Recognition of an ATP-cone domain-containing protein by a nanobody

The target is an ATP-cone domain-containing protein from Clostridiaceae. Its sequence, which may cover only one domain, is: MEMAKVIVIKDNQVIEAFNKMTLLGSIKEAFESTGRSYSKELLDMLTNETINKLNLIGTELYTEDIYHATTDALDENGYDEEALTYKEQHQKDR

The binder is a nanobody (VHH) that starts as: QVQLQESGGGLVQAGGSLRLSCAASGSVDSDDIMGWYRQAPGKQREFVAISWDGSTYYAGSVKGRFTISRDNAKNTVYLQMNSLEPEDTAVYYCNVLIQKEHYWGQGTQVTVSA

Folding the sequences together gives this model.
């Protein structure tokens, strides 16, 4: 599924288009916060795995869907500390 | 930095049609989202339709009756509203999303009489 056609429903009922680079940036921020080394290839891989999970949900995503999928991708690849950090960073965005 | 001007609102009987226009006065790329929201008296603003990069998405309540279209050369988005119902009565707002910032127009009143 082409993620450029996916929308994200925000808290204030405003609709936005899914942005892969915004997702990548949020994953990068989690690594920077924990201090773990990362490569562009690692960030790309985690981003793509998250997108694969989102594709199973559909083309109309809530912000929470993105948070859960990102956390799952981090956990499944052994980045538990980054997953926890990511969750903490985005619980405040509710 | 982006200013939006809506036009085309008015009074129409149920079953009728109106076409709204919104011209943007700044730089808008084809992958920036342009769209329409509406607010009826005493209600929260609600989504109507958006257009971006050749894609469209509609609220369920207007799908099949409303058509969003876009002229990227004129930085203008349109909303063709057919089969209007009294429940469509609202102020209609144009919206553009550029680099995570939403820009809103002043709104145009649409009134559908029974």
């Amino acid at each position: 599924m082409e993620m450029a056609k996916v929308i994200v429903i925000k808290d204030n009922q405003v609709i936005e288009a899914f942005n892969k680079m915004t997702l990548l940036g949020s994953i990068k921020e989690a690594f920077e916060s924990t201090g773990r080394s990362y490569s562009k290839e690692l960030l790309d891989m985690l981003t793509n795995e998250t997108i694969n999970k989102l594709n199973l949900i559909g083309t109309e995503l809530y912000t929470e869907d993105i948070y859960h999928a990102t956390t799952d991708a981090l956990d499944e690849n052994g980045y538990d500390e980054e997953a926890l950090t990511y969750k903490e960073q985005h619980q405040k965005d509710r | 930095q982006v200013q939006l001007q809506e036009s085309g609102g008015g009074l129409v009987q149920a079953g009728g049609s109106l076409r709204l226009s919104c011209a943007a006065s700044g730089s808008v790329d084809s992958d920036d989202i342009m769209g329409w929201y509406r607010q009826a008296p005493g209600k929260q603003r609600e989504f109507v339709a958006i257009s971006w990069d050749g894609s469209t998405y509609y609220a369920g309540s207007v799908k099949g009756r409303f058509t969003i279209s876009r002229d990227n050369a004129k930085n203008t988005v349109y909303l063709q509203m057919n089969s209007l119902e009294p429940e469509d009565t609202a102020v209609y707002y144009c919206n553009v999303l550029i680099q995570k910032e939403h820009y809103w127009g002043q709104g145009t009143q649409v009134t559908v009489s029974a």

The site on the target comprises strand residues I7, I9, Q13 to A17 and E60, with loop residues A4 to V6, D11, N12 and T59. Numbering runs sequentially along each chain and follows no antibody scheme. All structures and binding outcomes are computed, and none has been measured.

In the starting complex, the binder's framework residue Y37 lies against target V14 and hydrogen-bonds to the backbone of target I15, whose side chain meets binder F47 and I50. From CDR2, W52 covers target K5, I7 and A17, while Y57 rests on target I7 and E60. I33 of CDR1 touches target A17, and L97 and H102 of CDR3 reach target E16 and V14 respectively. Each candidate is made from, and compared with, the best design so far, called the incumbent.

What I33L, S55D and Y57S produce in the first candidate is weaker predicted binding. No reliable pose emerges, so the new contacts are unknown. Serine is too small to cover target I7 and E60 as tyrosine does, which is a plausible cost, but its effect cannot be separated from those of the other replacements.

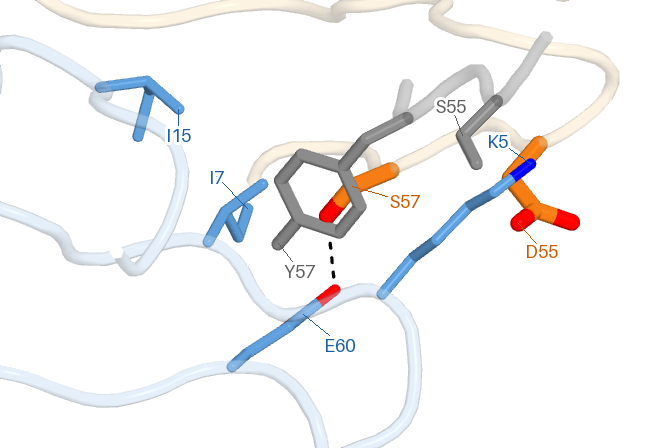
Y57S and S55D are shown with target K5, I7, I15 and E60, with old side chains gray, new ones orange and target residues blue. The close-ups each come from a single predicted structure, whose polar contacts are dashed; only those that persist from model to model count as bonds in the text.

The predicted effect of I50L on affinity is detrimental. The isoleucine in CDR2 sits against target I15, and the leucine candidate cannot be placed with confidence. The two side chains are alike in size and hydrophobicity, so the position of the branch probably matters, either for meeting the target or for supporting neighbouring binder residues.

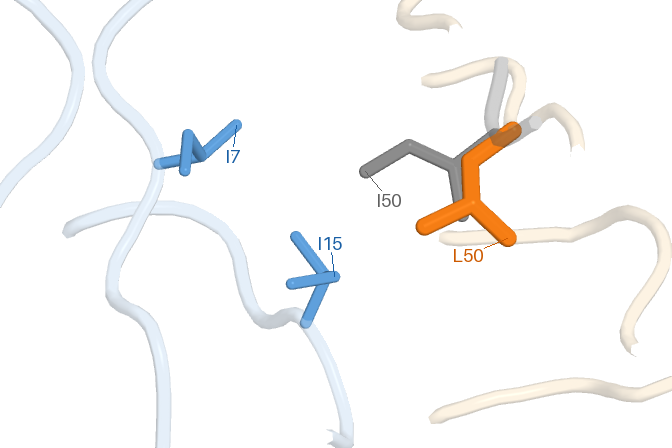
I50L is laid onto the earlier design's pose beside target I7 and I15.

Should I33L and I50L be adopted together, the target is expected to be held more weakly. The isoleucines touch target A17 and I15 respectively, whereas the leucines yield no dependable complex. Since I50L is unfavorable alone, this candidate says little about leucine at position 33.

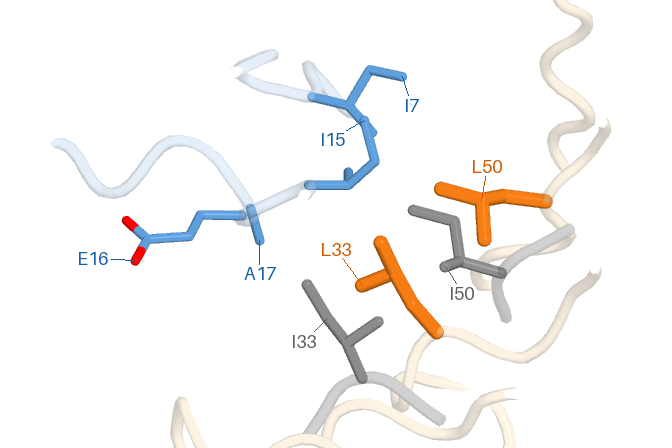
I33L and I50L appear with target I7, I15, E16 and A17.

It would seem that L97V leaves predicted affinity about where it was. Leucine in CDR3 leans on target E16, while the shorter valine only grazes target I15. The leucine contact therefore appears to contribute little in this setting. The starting design remains the incumbent.

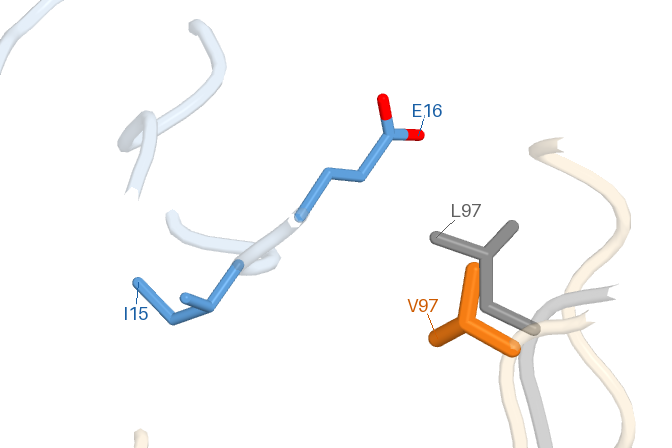
L97V is shown beside target I15 and E16.

Carrying I33T, S55T and Y57R, the binder is predicted to bind worse than the incumbent. Its placement is uncertain. Threonine makes the partner of target A17 more polar, and arginine exchanges the ring over target I7 for a flexible, charged chain. Either could be costly, and any attraction between the arginine and target E60 seems insufficient to compensate.

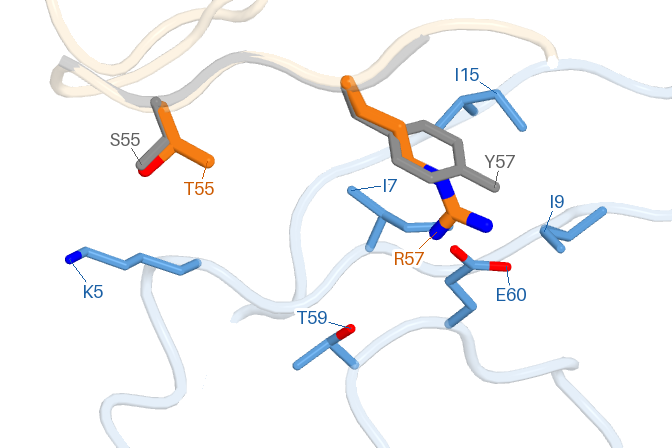
Y57R and S55T are laid onto the earlier design's pose with target K5, I7, I9, I15, T59 and E60.

For S55Q with H102G, the net prediction is poorer binding. Binder S55 has no steady partner, while H102 lies against target V14, and the candidate has no trustworthy pose. Glycine removes that ring and may loosen CDR3, although the pairing does not isolate its effect.

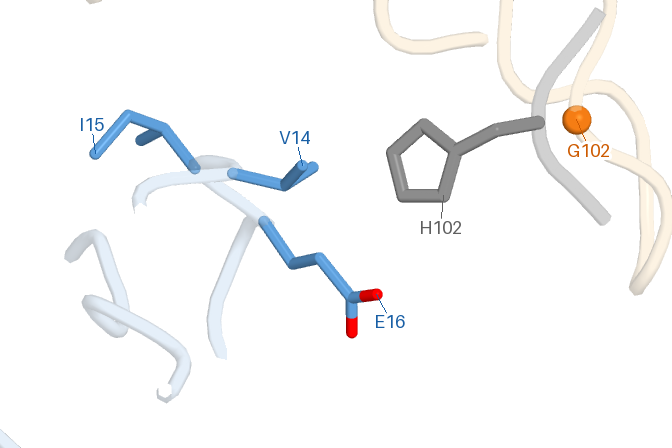
H102G is laid onto the earlier design's pose near target V14, I15 and E16.

What D53G and S55Q produce together is much tighter predicted binding. Neither original CDR2 residue has a steady contact, and both new ones merely brush target K5. Elsewhere, however, D31 of the binder's CDR1 gains a salt bridge to that lysine.

Glycine permits backbone conformations that other residues resist, and removing the aspartate also removes a negative charge, so the loops may settle differently around the lysine. Neither replacement can take the credit alone, though the presence of S55Q here casts more suspicion on H102G in the preceding candidate. D53G and S55Q both pass into the new incumbent.

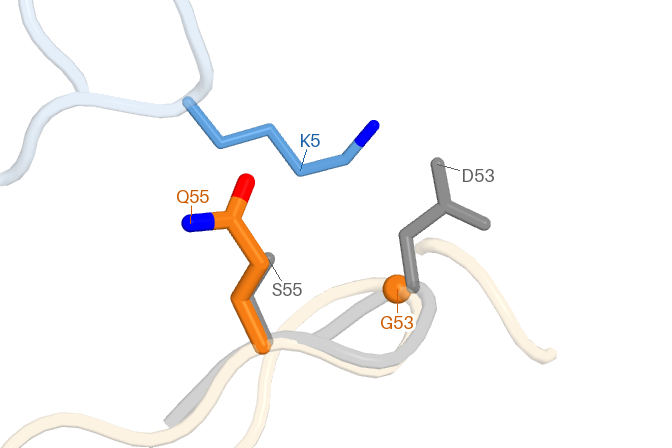
D53G and S55Q are shown with target K5, the old binder laid onto the new pose.

The expected effect of Y57Q with Y58I is strongly detrimental to affinity. In the incumbent, Y57 spreads across target I7, T59 and E60 and hydrogen-bonds to the backbone of target K5, while the backbone of binder Y58 bonds to target E60. The candidate finds no convincing position. Glutamine can form hydrogen bonds but lacks a broad aromatic face, and isoleucine may disturb the adjoining backbone, so either could undermine this edge of the interface.

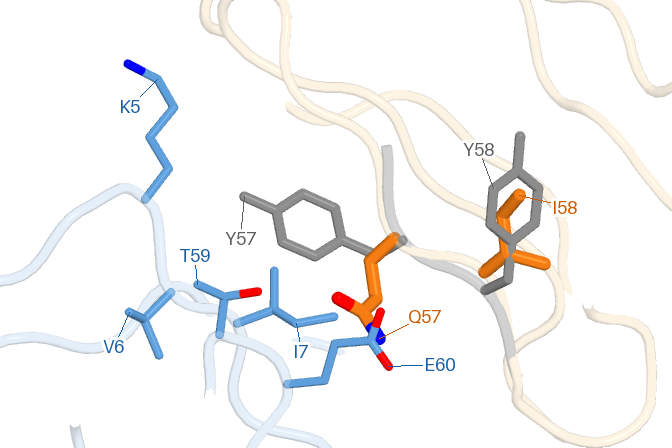
Y57Q and Y58I are laid onto the earlier design's pose with target K5, V6, I7, T59 and E60.

Should I33D be adopted, the target is predicted to be held more tightly. The incumbent's isoleucine only skims target A17, whereas aspartate accepts a hydrogen bond from that residue's backbone. A marginal nonpolar contact thus becomes a directional one, which may explain the gain.

The consequences spread further. Binder W52 gains a hydrogen bond to the backbone of target A4, binder Y57 gains one to target E60, and binder K100 reaches target T22. In exchange, the binder gives up the D31 salt bridge, the packing of Y37 against target I15, and a bond from Q44 to the backbone of target D11. This candidate becomes the incumbent.

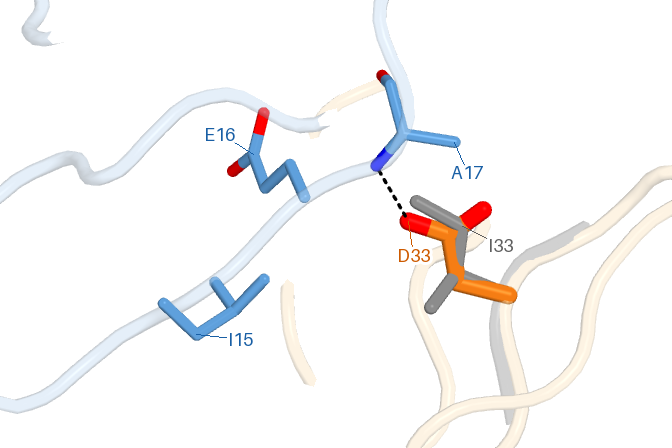
I33D is shown with target I15, E16 and A17, the old binder laid onto the new pose.

It would seem that W52R, Y57F and L97R leave computed affinity far lower. No reliable complex is available, but the old contacts suggest why. W52R removes the indole spanning target K5, I7 and A17, Y57F removes the hydroxyl available for bonding to target E60, and L97R puts a long charged chain where leucine meets target E16. Their individual shares are unresolved.

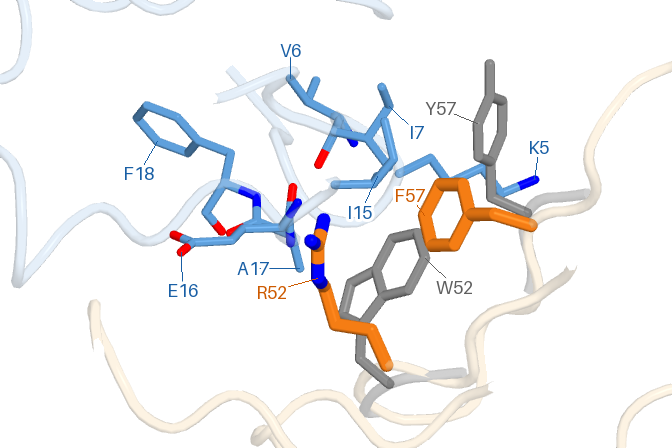
W52R and Y57F are laid onto the earlier design's pose with target K5, V6, I7 and I15 to F18.

Carrying Y57W alone, the binder is modelled as binding far worse than the incumbent. Tyrosine touches target I7, I15 and E60 and hydrogen-bonds to the last. Tryptophan covers target K5, I7, T59 and E60 but makes no hydrogen bond. Although the backbone of binder T56 gains a bond to target K5, the binder loses the W52 bond to target A4 and the contacts of Q55 with target K5 and K100 with target T22. In this background, the larger ring appears to be accommodated at the expense of other interactions.

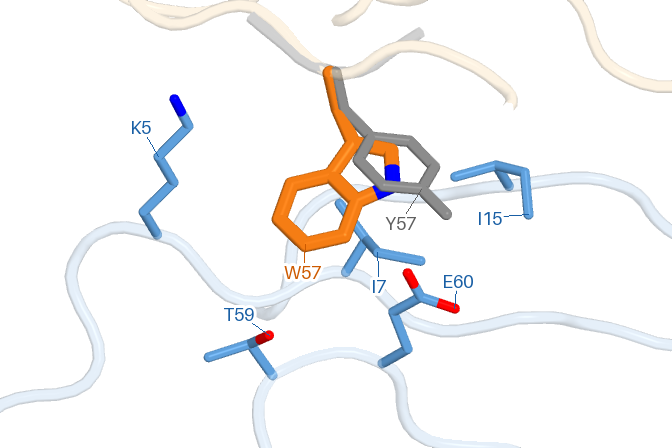
Y57W appears with target K5, I7, I15, T59 and E60.

For L97R by itself, the net prediction is much poorer binding. Leucine rests on target E16, so arginine might seem a natural partner, yet the candidate has no well-defined pose. A nearby opposite charge does not ensure that a longer, strongly hydrated side chain will fit.

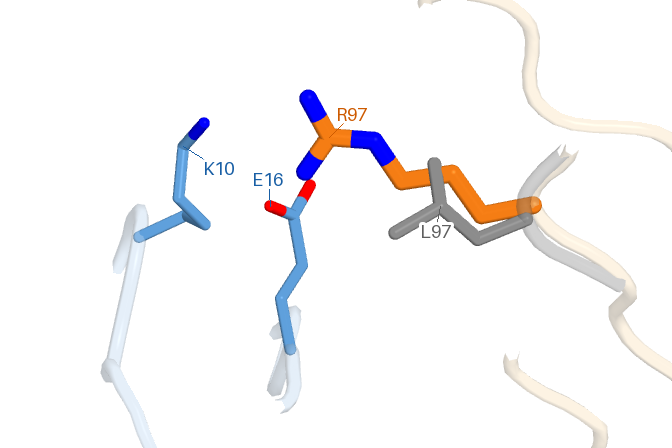
L97R is laid onto the earlier design's pose near target K10 and E16.

What W52I and Q55Y produce is far weaker predicted binding. Tyrosine at 55 keeps the contact with target K5, but isoleucine at 52 makes only glancing contact with target I7, I15, E16 and A17, without tryptophan's close packing or its bond to target A4. Binder D33 loses its bond to target A17, and binder Y57 parts from target E60. New framework contacts, from R45 to the backbone of target N12 and from W104 to target V14, do not make up the difference. Loss of the indole is the likelier cause, though it is not tested alone.

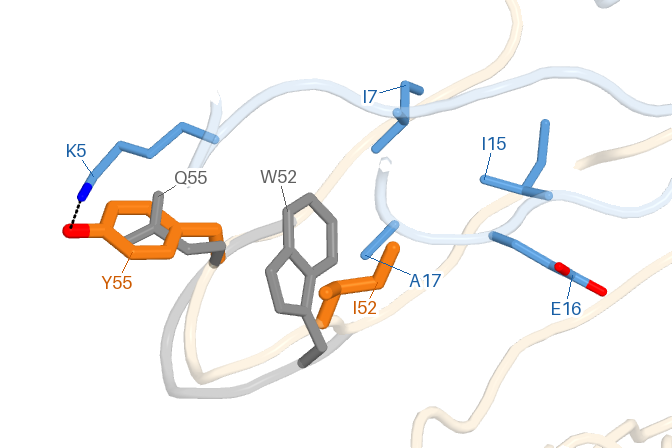
W52I and Q55Y are shown with target K5, I7, I15, E16 and A17, the old binder laid onto the new pose.

The predicted effect of D33I, Y57W and I98A on affinity is beneficial. The restored isoleucine lies against target A17 in place of aspartate's hydrogen bond. W57 again covers target K5, I7, T59 and E60 and gives up tyrosine's bond to the glutamate, but now hydrogen-bonds to both the backbone and the side chain of target T59. Position 98 in CDR3 has no steady contact before or after. The binder recovers the D31 salt bridge, the Y37 packing on target I15 and the Q44 bond to target D11, while losing the W52 bond to target A4 and the packing of K100 and H102 against target T22 and E16.

The same tryptophan that is strongly unfavorable alone thus belongs to a favorable combination. A reasonable inference is that the replacement at 33, at 98 or at both lets the binder sit so that the indole finds a polar partner. All three replacements enter the incumbent.

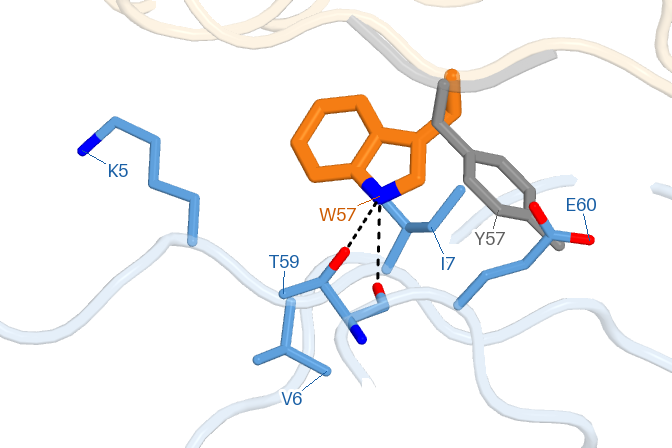
Y57W is shown with target K5, V6, I7, T59 and E60, the old binder laid onto the new pose.

Should D31K and Y58W be adopted, the target is expected to be held more weakly. Reversing the charge at 31 abolishes the salt bridge to target K5, and the new lysine finds no steady partner. Position 58 only grazes target E60 with either ring. The lost ion pair is the more evident explanation, although a cost from the tryptophan cannot be excluded.

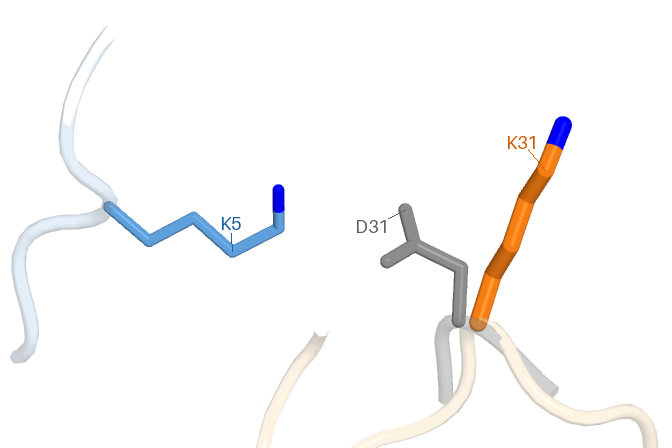
D31K is shown beside target K5.

It would seem that I33Q leaves predicted affinity far lower. Where isoleucine simply rests on target A17, glutamine hydrogen-bonds to the backbones of target I15 and A17 and lies against target E16. The pose shifts, however. Binder W57 and H102 gain packing on target A17 and E16 respectively, while the D31 salt bridge, the Y37 packing on target I15 and the Q44 bond to target D11 disappear.

The favorable I33D replacement sacrifices those same interactions in a different background, so neither their loss nor polarity alone explains this result. The longer glutamine may satisfy its hydrogen bonds only by drawing the binder into a poorer overall fit.

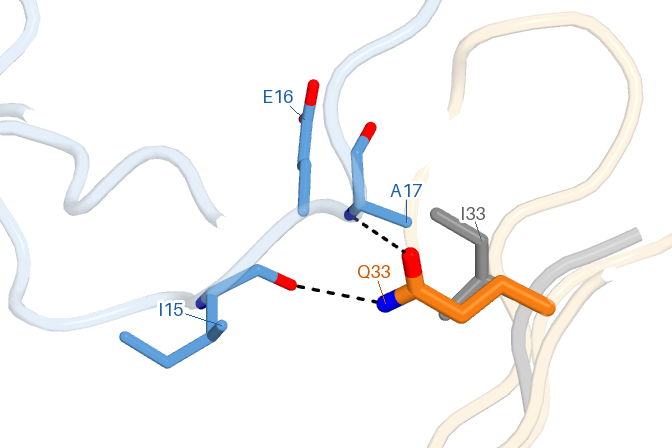
I33Q is shown with target I15, E16 and A17, the old binder laid onto the new pose.

Carrying L97R in the present background, the binder is predicted to bind worse than the incumbent. This time arginine keeps the packing against target E16 and adds a salt bridge to it, and binder H102 also gains packing there. These contacts do not account for the decline. The cost of desolvating and ordering arginine may exceed what the ion pair returns.

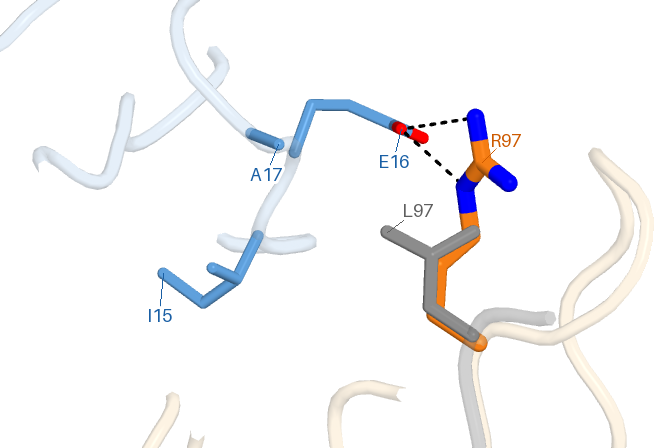
L97R appears with target I15, E16 and A17.

For G53V, W57Y and Y58N, the net prediction is much poorer binding. Valine presses on target K5, which glycine scarcely meets. Tyrosine keeps contact with target I7 and E60 and bonds to the backbone of target K5, but lacks tryptophan's bonds to target T59. Position 58 remains marginal. The binder's I50 gains contact with target I7, but the D31 salt bridge is lost, as are the packing of Q55 on target A4 and its bond to the backbone of target K5. A branched side chain at 53 may crowd the arrangement around the lysine, though the replacements are not separated.

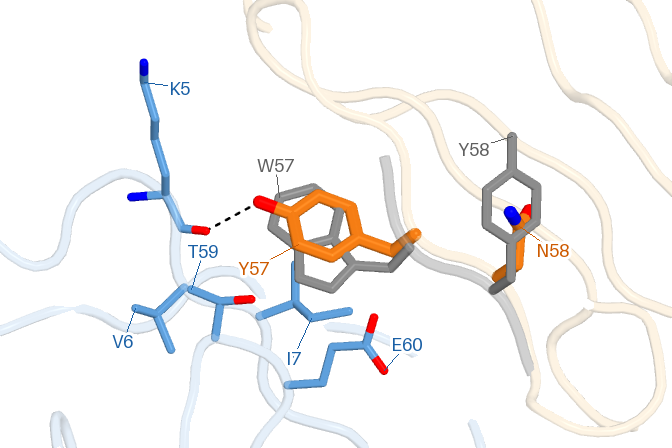
W57Y and Y58N are shown with target K5, V6, I7, T59 and E60.

The best design overall is the incumbent established by D33I, Y57W and I98A. With position 33 back at isoleucine, it differs from the start by D53G, S55Q, Y57W and I98A. It is predicted to bind far better than the starting design, and its interface is modelled with moderate confidence. Its sequence is: QVQLQESGGGLVQAGGSLRLSCAASGSVDSDDIMGWYRQAPGKQREFVAISWGGQTWYAGSVKGRFTISRDNAKNTVYLQMNSLEPEDTAVYYCNVLAQKEHYWGQGTQVTVSA

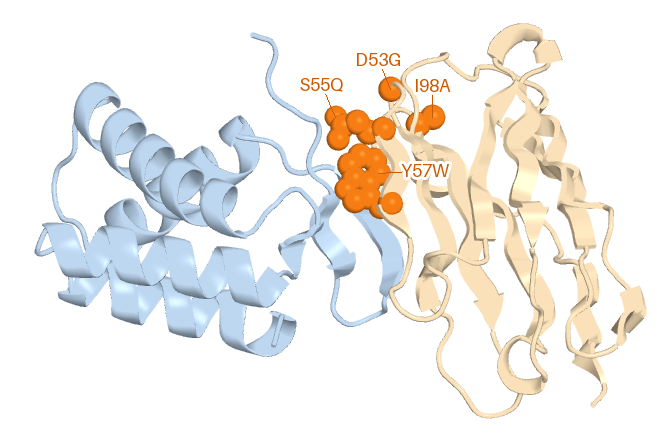
The whole final complex is shown with the target pale blue, the binder pale orange and the side chains that differ from the start as orange spheres.

The predictions favor a binder that covers the target's hydrophobic strand residues and secures the margins with polar contacts. Binder Y37, H102 and W104 gather on target V14, binder Y37, F47 and I50 meet target I15, and F47 extends to target I9. Hydrogen bonds run from binder Y37 and H102 to the backbone of target I15, from H102 to target E16, and from Q44 to the backbone of target D11. Over target I7, aromatic side chains are favored at binder positions 52 and 57, with tryptophan at 57 preferred only in the company of I33 and A98, where it bonds to target T59. Around target K5, the favored binder combination is an acid at 31, glycine at 53 and glutamine at 55. Position 33 accepts isoleucine or aspartate depending on its background, and position 97 suits a modest aliphatic residue.

The predictions disfavor leucine at 50, glutamine at 33 and arginine at 97, as well as combinations that remove the rings at 52, 57 or 102 or reverse the charge at 31. An added hydrogen bond or salt bridge does not by itself predict tighter binding at this site, and each is best judged together with what happens to the rest of the interface.